# Nanobody replacements against a MarR family regulator

The target is a MarR family transcriptional regulator from Actinomycetes.

Target sequence: MQDYKQFGFVTNLVARQLERRMAEALRPLDLTPAYLPVIISLSRHQPKTQAELATTLDIRQPTMAQTLGRMERDGLITRTPDGRDRRATSITLTDKTMGLIGQIQDLASDIIDKALEDLSPERRTQLINDLNTVSRSLAQ

Starting nanobody, numbered sequentially along the chain: EVQLVESGGGLVQTGDSLRLSCAASGSNVMLHSHAWFRQAPGKQRELVARVRYSGRTYYADFAKVRFTISRDTAKQTVYLQMSSLRPEDTAVYYCAVWIFFELYWGQGTQVTVSS

Computed backbone of the complex, before any changes:
């Protein structure tokens, strides 16, 4: 019972702490954490429509539209007519965004290194394996 | 699509040097952090060395003096130069890349160091 309560509390606390550190790290790049899911999704496979991004990322349509609008103004994405639906637009990352991916990766790695610094390599592996097991249980 | 293919493993003698290569495919793969891991029989896979996009490196204690990780972005290749090899370095060596929060692995190359 105490272990059950602490699990939920600690995992949510760690998630918030990681997000705050990422936001601080992204600030000099004029990026917000809200942009990262879109950047990651498109870097894996592009182009995508707004609807596809909203579905893939489990983000409500109005919020996705707002985020994409800000990203377009900041020069992070471009829109082109979608080949399958002339009324939809396809979204791709700009060269500006592609030029930032390495820096974003390094910042993320720095945060993870800090988070895990007091764990031995063996304990890091075990922690990640256990969290993957939990994630699979929750996905069922 | 990310593929990592290791080469350069084999049977060598104590004291020899060996260079492992990892050919990485994918249009943006070199923008990410790369690493070498190794796994001896009956043991867990352990980090040997990593290199970040910035060029910053990290080495496990056993590797600091004897091994060097490097990369050639133009050839999309990551190297592990191993010197003064010892029998305890016998393992399957794996190339890996972190694409954001996902870790991708090669199939591995065997290194065997005889006395």
């Amino acid at each position: 019972m105490q272990d059950y309560k602490q699990f939920g509390f600690v995992t949510n606390l760690v998630a918030r702490q990681l997000e705050r550190r990422m936001a601080e790290a992204l600030r000099p790049l004029d990026l917000t954490p809200a942009y990262l899911p879109v950047i990651i999704s498109l870097s894996r496979h592009q182009p995508k429509t707004q609807a596809e991004l909203a579905t893939t990322l489990d983000i409500r349509q109005p919020t996705m539209a707002q985020t994409l609008g800000r990203m377009e103004r900041d020069g992070l994405i471009t829109r082109t007519p979608d080949g399958r639906d002339r009324r939809a637009t396809s979204i791709t990352l700009t060269d500006k965004t592609m030029g930032l991916i390495g820096q974003i990766q390094d910042l993320a790695s720095d945060i993870i290194d800090k988070a895990l610094e007091d764990l031995s390599p063996e304990r890091r592996t075990q922690l990640i394996n256990d969290l993957n097991t939990v994630s699979r249980s929750l996905a069922q | 699509e990310v593929q990592l293919v290791e080469s350069g493993g084999g049977l060598v003698q104590t004291g020899d040097s060996l260079r492992l290569s990892c050919a990485a495919s994918g249009s943006n793969v070199m923008l990410h952090s790369h690493a070498w891991f190794r796994q001896a029989p009956g043991k867990q896979r352990e980090l040997v060395a990593r290199v970040r996009y910035s060029g910053r490196t990290y080495y496990a204690d056993f590797a600091k003096v004897r091994f060097t990780i490097s990369r050639d972005t133009a050839k999309q290749t990551v190297y592990l130069q191993m010197s003064s090899l010892r029998p305890e370095d016998t393992a399957v060596y794996y190339c890996a890349v972190w694409i954001f929060f996902e870790l991708y692995w090669g199939q591995g190359t065997q290194v065997t160091v005889s006395s």

Every structure and binding outcome here is computed rather than measured.

## 1. L31Y, S33V and R52S

With L31Y, S33V and R52S in the starting nanobody, computed binding goes down. Originally, binder Leu31 rests against target Ile101, and binder Ser33 only grazes the surface. Binder Arg52 lies along target Asp106 and Ser109 and forms salt bridges with Asp110 and Asp113.

The new design cannot be placed reliably. Losing a positive charge beside this acidic patch is a plausible cause, but the three replacements are not separated. The start remains the running best.

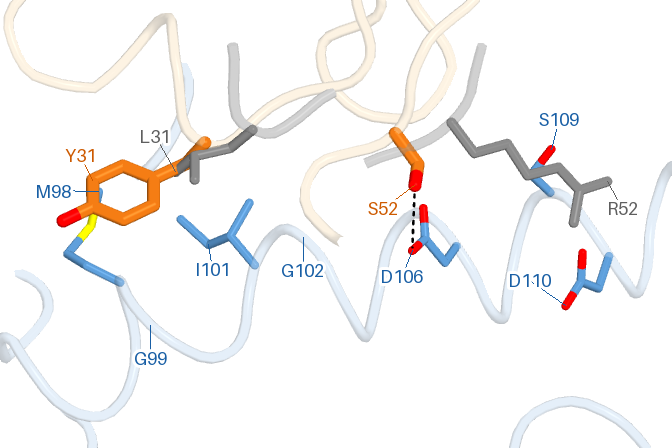
L31Y and R52S near target Ile101, Asp106 and Asp110, with old side chains gray, new ones orange and target residues blue. In every panel, a dashed line is a polar contact in that particular model; the text counts only contacts that most of the models share.

## 2. W98R

W98R, in CDR3, is predicted to diminish binding. Both tryptophan and arginine only brush target Gln105, but nearby binder Phe100 loses its packing against target Ile104. The cost may therefore be indirect, through the way the loop sits. Tryptophan is retained.

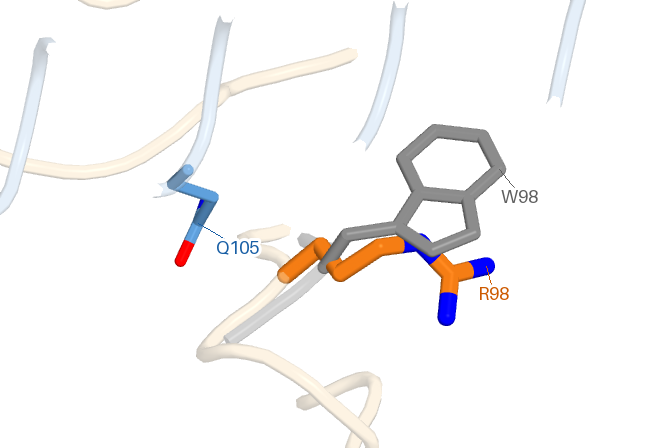
W98R beside target Gln105.

## 3. L31S, H32F and H34F

Together, the CDR1 replacements L31S, H32F and H34F are predicted to boost binding. Binder Ser31 keeps leucine's contact with target Ile101. At position 32, histidine's hydrogen bond to target Gln105 gives way to phenylalanine packing against Ile101 and Gln105. Binder position 34 has no consistent contact before or after.

Elsewhere, binder Trp98 gains a backbone hydrogen bond to target Gln105, while binder Tyr53 loses one to target Asp106. Better packing may contribute, although no single replacement can take the credit. All three enter the running best.

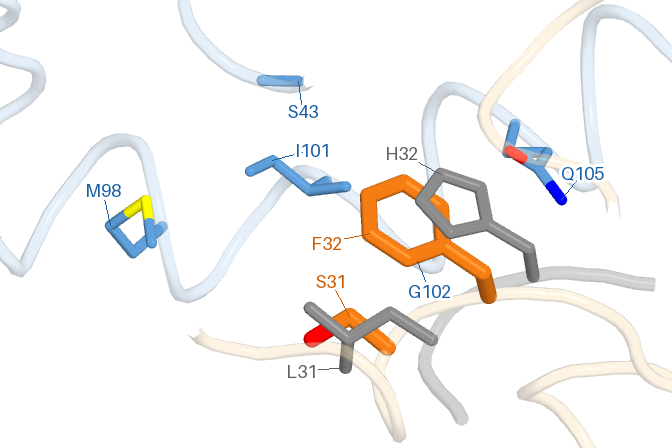
L31S and H32F near target Ser43, Ile101 and Gln105.

## 4. F100K

Computed binding goes down sharply with F100K. In the running best, binder Phe100 nestles among target Ile40, Ser43, Ile101, Ile104 and Gln105, and its backbone hydrogen-bonds to Gln105. The lysine design yields no dependable arrangement and is dropped. This isoleucine-rich site probably suits a broad nonpolar ring much better than a charge that is costly to bury.

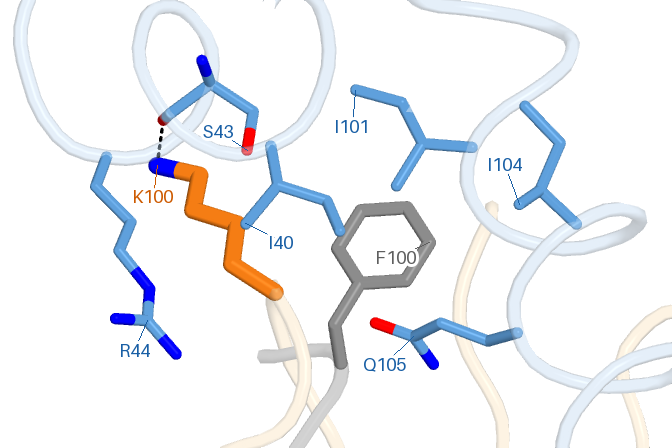
F100K with target Ile40, Ile101, Ile104 and Gln105.

## 5. Y53T

The CDR2 replacement Y53T is predicted to diminish binding greatly. Binder Tyr53 lies against target Gly102, where the absence of a side chain leaves room for a ring to approach the helix. Short, branched threonine may be unable to cover that surface, though its complex is too uncertain to inspect. Tyrosine stays.

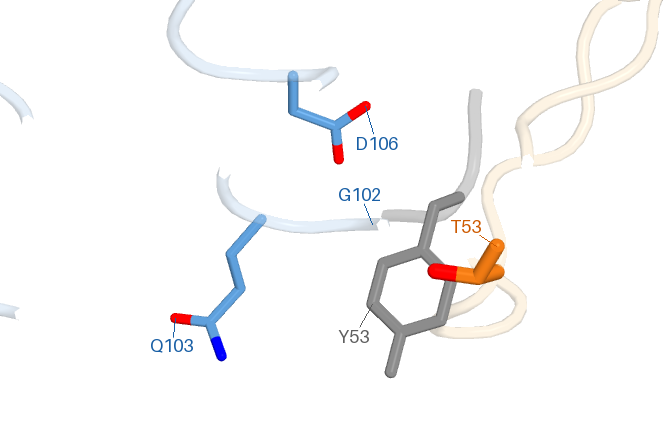
Y53T beside target Gly102, Gln103 and Asp106.

## 6. E102Y

E102Y leaves computed binding essentially unchanged. Binder Glu102 packs against target Arg44 and forms a salt bridge with it. Tyrosine keeps the packing and offers a hydrogen bond instead, while binder Phe101 gains packing against target Ile40. A negative charge thus seems dispensable here. With no clear gain, the running best keeps glutamate.

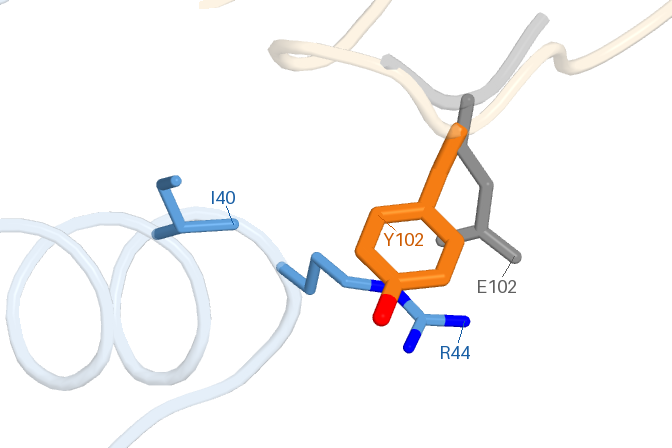
E102Y near target Ile40 and Arg44.

## 7. S33A, Y53A and F101G

When S33A, Y53A and F101G are combined, computed binding goes down steeply. Binder position 33 loses its hydrogen bond to target Gln105, and position 53 no longer covers target Gly102. Glycine at binder position 101 gives up light contacts with target Ile40, Arg44, Ala108 and Ile112.

Binder Arg52 and Ser54 also lose contacts, despite a new salt bridge from Arg52 to target Asp106. Removing two aromatic rings is a likely burden, but the individual costs are unresolved. The design is set aside.

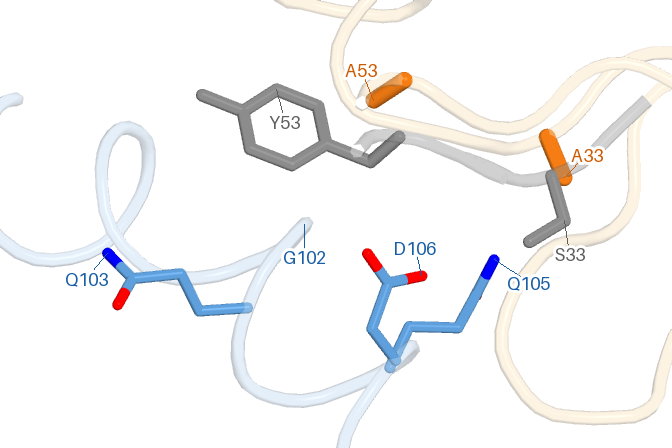
Y53A and S33A near target Gly102, Gln105 and Asp106.

## 8. Y53N

Y53N is predicted to diminish binding. Asparagine only skims target Gly102, which tyrosine covers. Binder Ser31 also loses its packing against target Ile101, and binder Arg52 loses contact with target Ser109 and its bond to the backbone of Asp106. As with threonine, a smaller polar side chain seems a poor substitute for the ring, so tyrosine is kept.

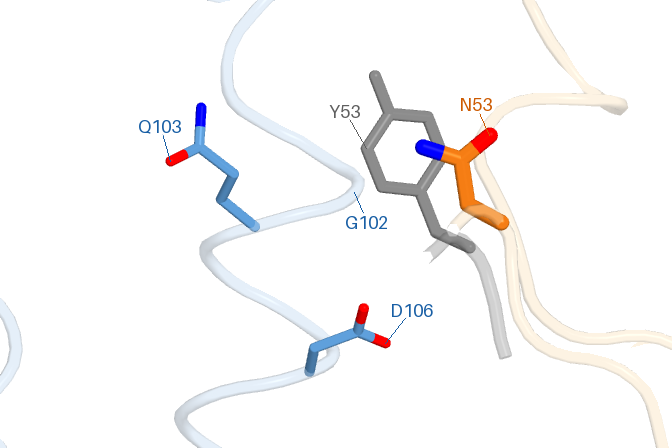
Y53N with target Gly102, Gln103 and Asp106.

## 9. S54N

With S54N, computed binding goes down. Binder Ser54 hydrogen-bonds to target Asp106 through both backbone and side chain, whereas asparagine makes no lasting contact. Among other shifts, binder Arg52 trades its salt bridge with target Asp110 for one with Asp106. Serine's short hydroxyl probably fits a geometry that the longer amide cannot match. The running best is unchanged.

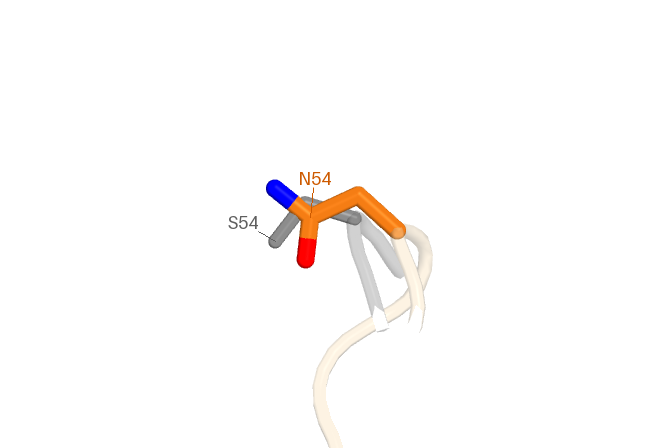
S54N, with the old binder laid onto the new pose and no target residue close enough to draw.

## 10. F100D, E102D and Y104Q

The CDR3 replacements F100D, E102D and Y104Q are predicted to diminish binding severely. Beforehand, binder Phe100 occupies the nonpolar site, binder Glu102 pairs with target Arg44, and binder Tyr104 has no regular target partner. Afterward, no trustworthy complex emerges, and the design is discarded. A charge at position 100 is again suspect, as in F100K, although the other replacements may contribute.

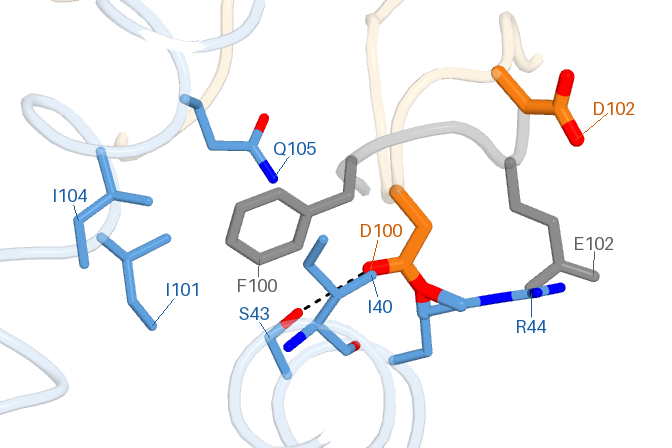
F100D and E102D near target Ile40, Arg44, Ile104 and Gln105.

## 11. F32R

Computed binding goes up with F32R, which joins the running best. Phenylalanine's packing against target Ile101 and Gln105 becomes an arginine hydrogen bond to Gln105. Binder Tyr53 regains its backbone bond to target Asp106, while binder Arg52 loses its bond to that residue's backbone.

Arginine's reach and hydrogen-bond donors may suit this partly polar surface. The starting histidine also bonds to target Gln105, so that bond alone is an incomplete explanation.

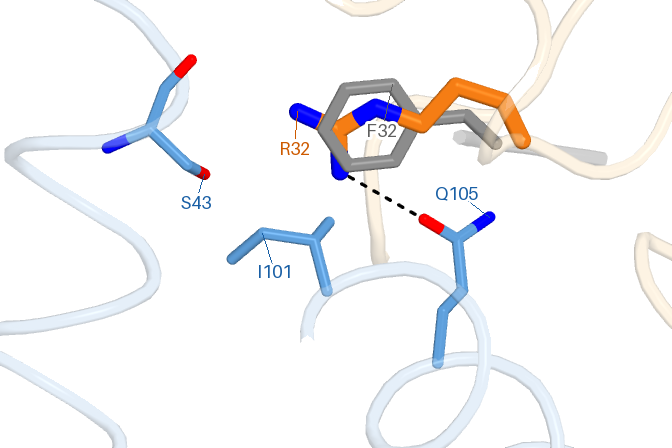
F32R beside target Ser43, Ile101 and Gln105.

## 12. W98D

W98D is predicted to boost binding and is carried forward. Aspartate keeps tryptophan's backbone hydrogen bond to target Gln105 and adds one from its side chain. Binder Ile99 and Phe100 gain backbone bonds to target Arg44, and Phe100 picks up packing against target Ser43. In exchange, binder Arg32 loses its bond to target Gln105, and binder Tyr53 its backbone bond to target Asp106.

A compact hydrogen-bond acceptor may engage the glutamine and help seat CDR3. That would fit the loss with long, positive arginine in design 2, although the surrounding sequence differs.

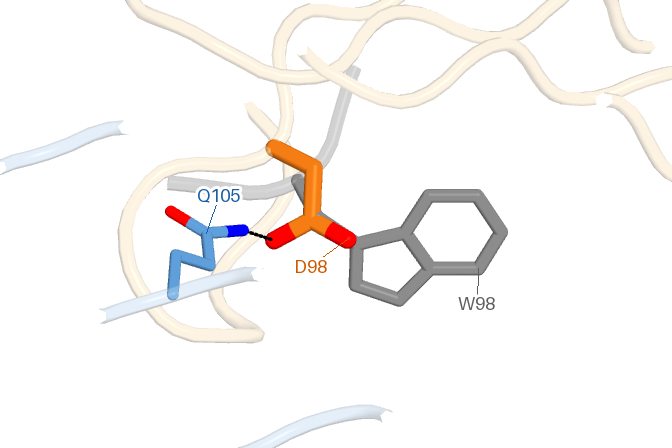
W98D beside target Gln105.

## 13. F101N

After F101N, computed binding goes down. In the running best, binder Phe101 now spreads across target Gln105, Ala108, Ser109 and Ile112. Asparagine retains only a glancing contact with Gln105, and binder Phe100 loses its packing against target Ser43. A small amide probably cannot cover this partly nonpolar helix face, so phenylalanine remains.

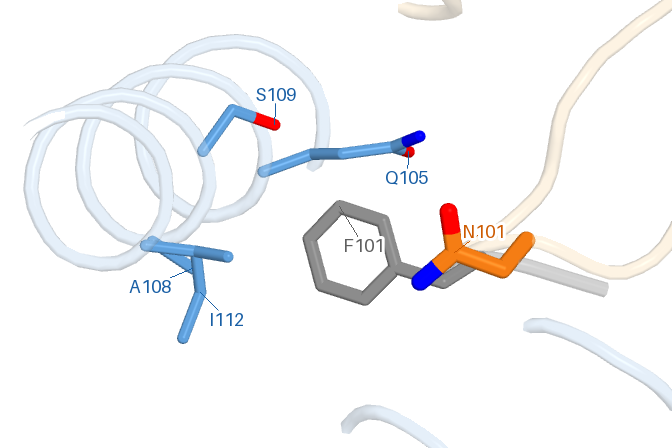
F101N with target Gln105, Ala108, Ser109 and Ile112.

## 14. N28G, Y53E and F101L

Combining N28G, Y53E and F101L is predicted to diminish binding greatly. Binder Asn28 packs against target Met98, which glycine scarcely reaches. Binder Glu53 still meets target Gly102, but brings a negative charge near Asp106. Binder Leu101 loses phenylalanine's contacts along the helix, suggesting that nonpolar character alone is insufficient there.

Lost packing and charge repulsion could both matter, and this design cannot distinguish them. None of the replacements is kept.

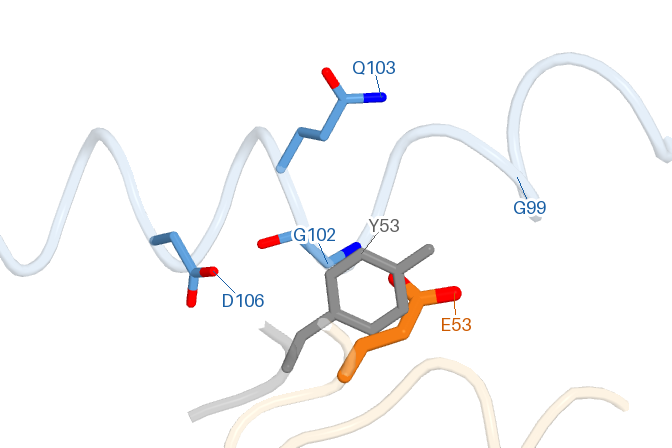
Y53E near target Gly99, Gly102, Gln103 and Asp106.

## 15. S33A, R56L and E102Q

With S33A, R56L and E102Q, computed binding goes up. Binder position 33 makes only marginal contact before and after. Binder Leu56 gives up arginine's salt bridge to target Asp110. Binder Gln102 keeps glutamate's packing against target Arg44 and exchanges the salt bridge for a hydrogen bond.

Both salt bridges appear dispensable in this combination, but the contacts do not explain the gain. All three replacements pass into the running best.

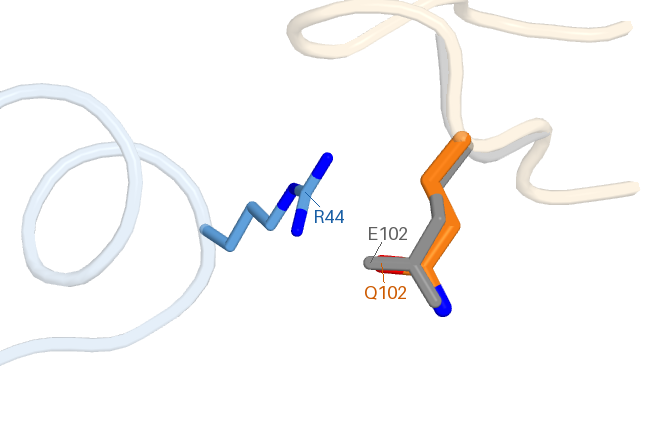
E102Q beside target Arg44.

## What the predictions favor

Design 15 is the best overall, with computed binding far above that of the start. It carries L31S, H32R, S33A, H34F, R56L, W98D and E102Q, and its interface is modelled with confidence.

Final sequence: EVQLVESGGGLVQTGDSLRLSCAASGSNVMSRAFAWFRQAPGKQRELVARVRYSGLTYYADFAKVRFTISRDTAKQTVYLQMSSLRPEDTAVYYCAVDIFFQLYWGQGTQVTVSS

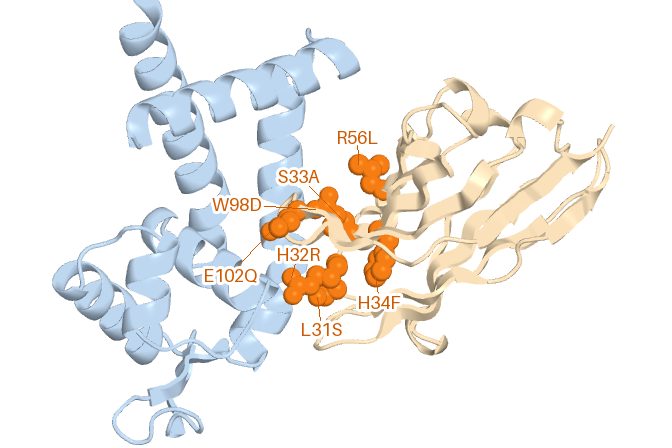
The final complex, with the target pale blue, the binder pale orange and side chains that differ from the start as orange spheres.

The predictions favor aromatic rings against the target's helices: binder Phe100 among target Ile40, Ile101 and Ile104, binder Phe101 beside target Ala108 and Ile112, and binder Tyr53 over target Gly102.

Around these rings, they favor well-matched polar groups. Binder Arg52 supplies a positive charge for target Asp110 and Asp113, binder Ser54 a small hydroxyl for target Asp106, and binder Asp98 a short acceptor for target Gln105. The long binder Arg32 ends up bonding to the backbone of target Ser43 and resting against Ile101. At binder position 102, a neutral hydrogen-bonding partner for target Arg44 appears sufficient.

The predictions disfavor charge at binder position 100, smaller nonaromatic residues at 53 and 101, asparagine at 54 and arginine at 98. Removing binder Arg52 also looks risky, though that evidence comes only from a combined replacement.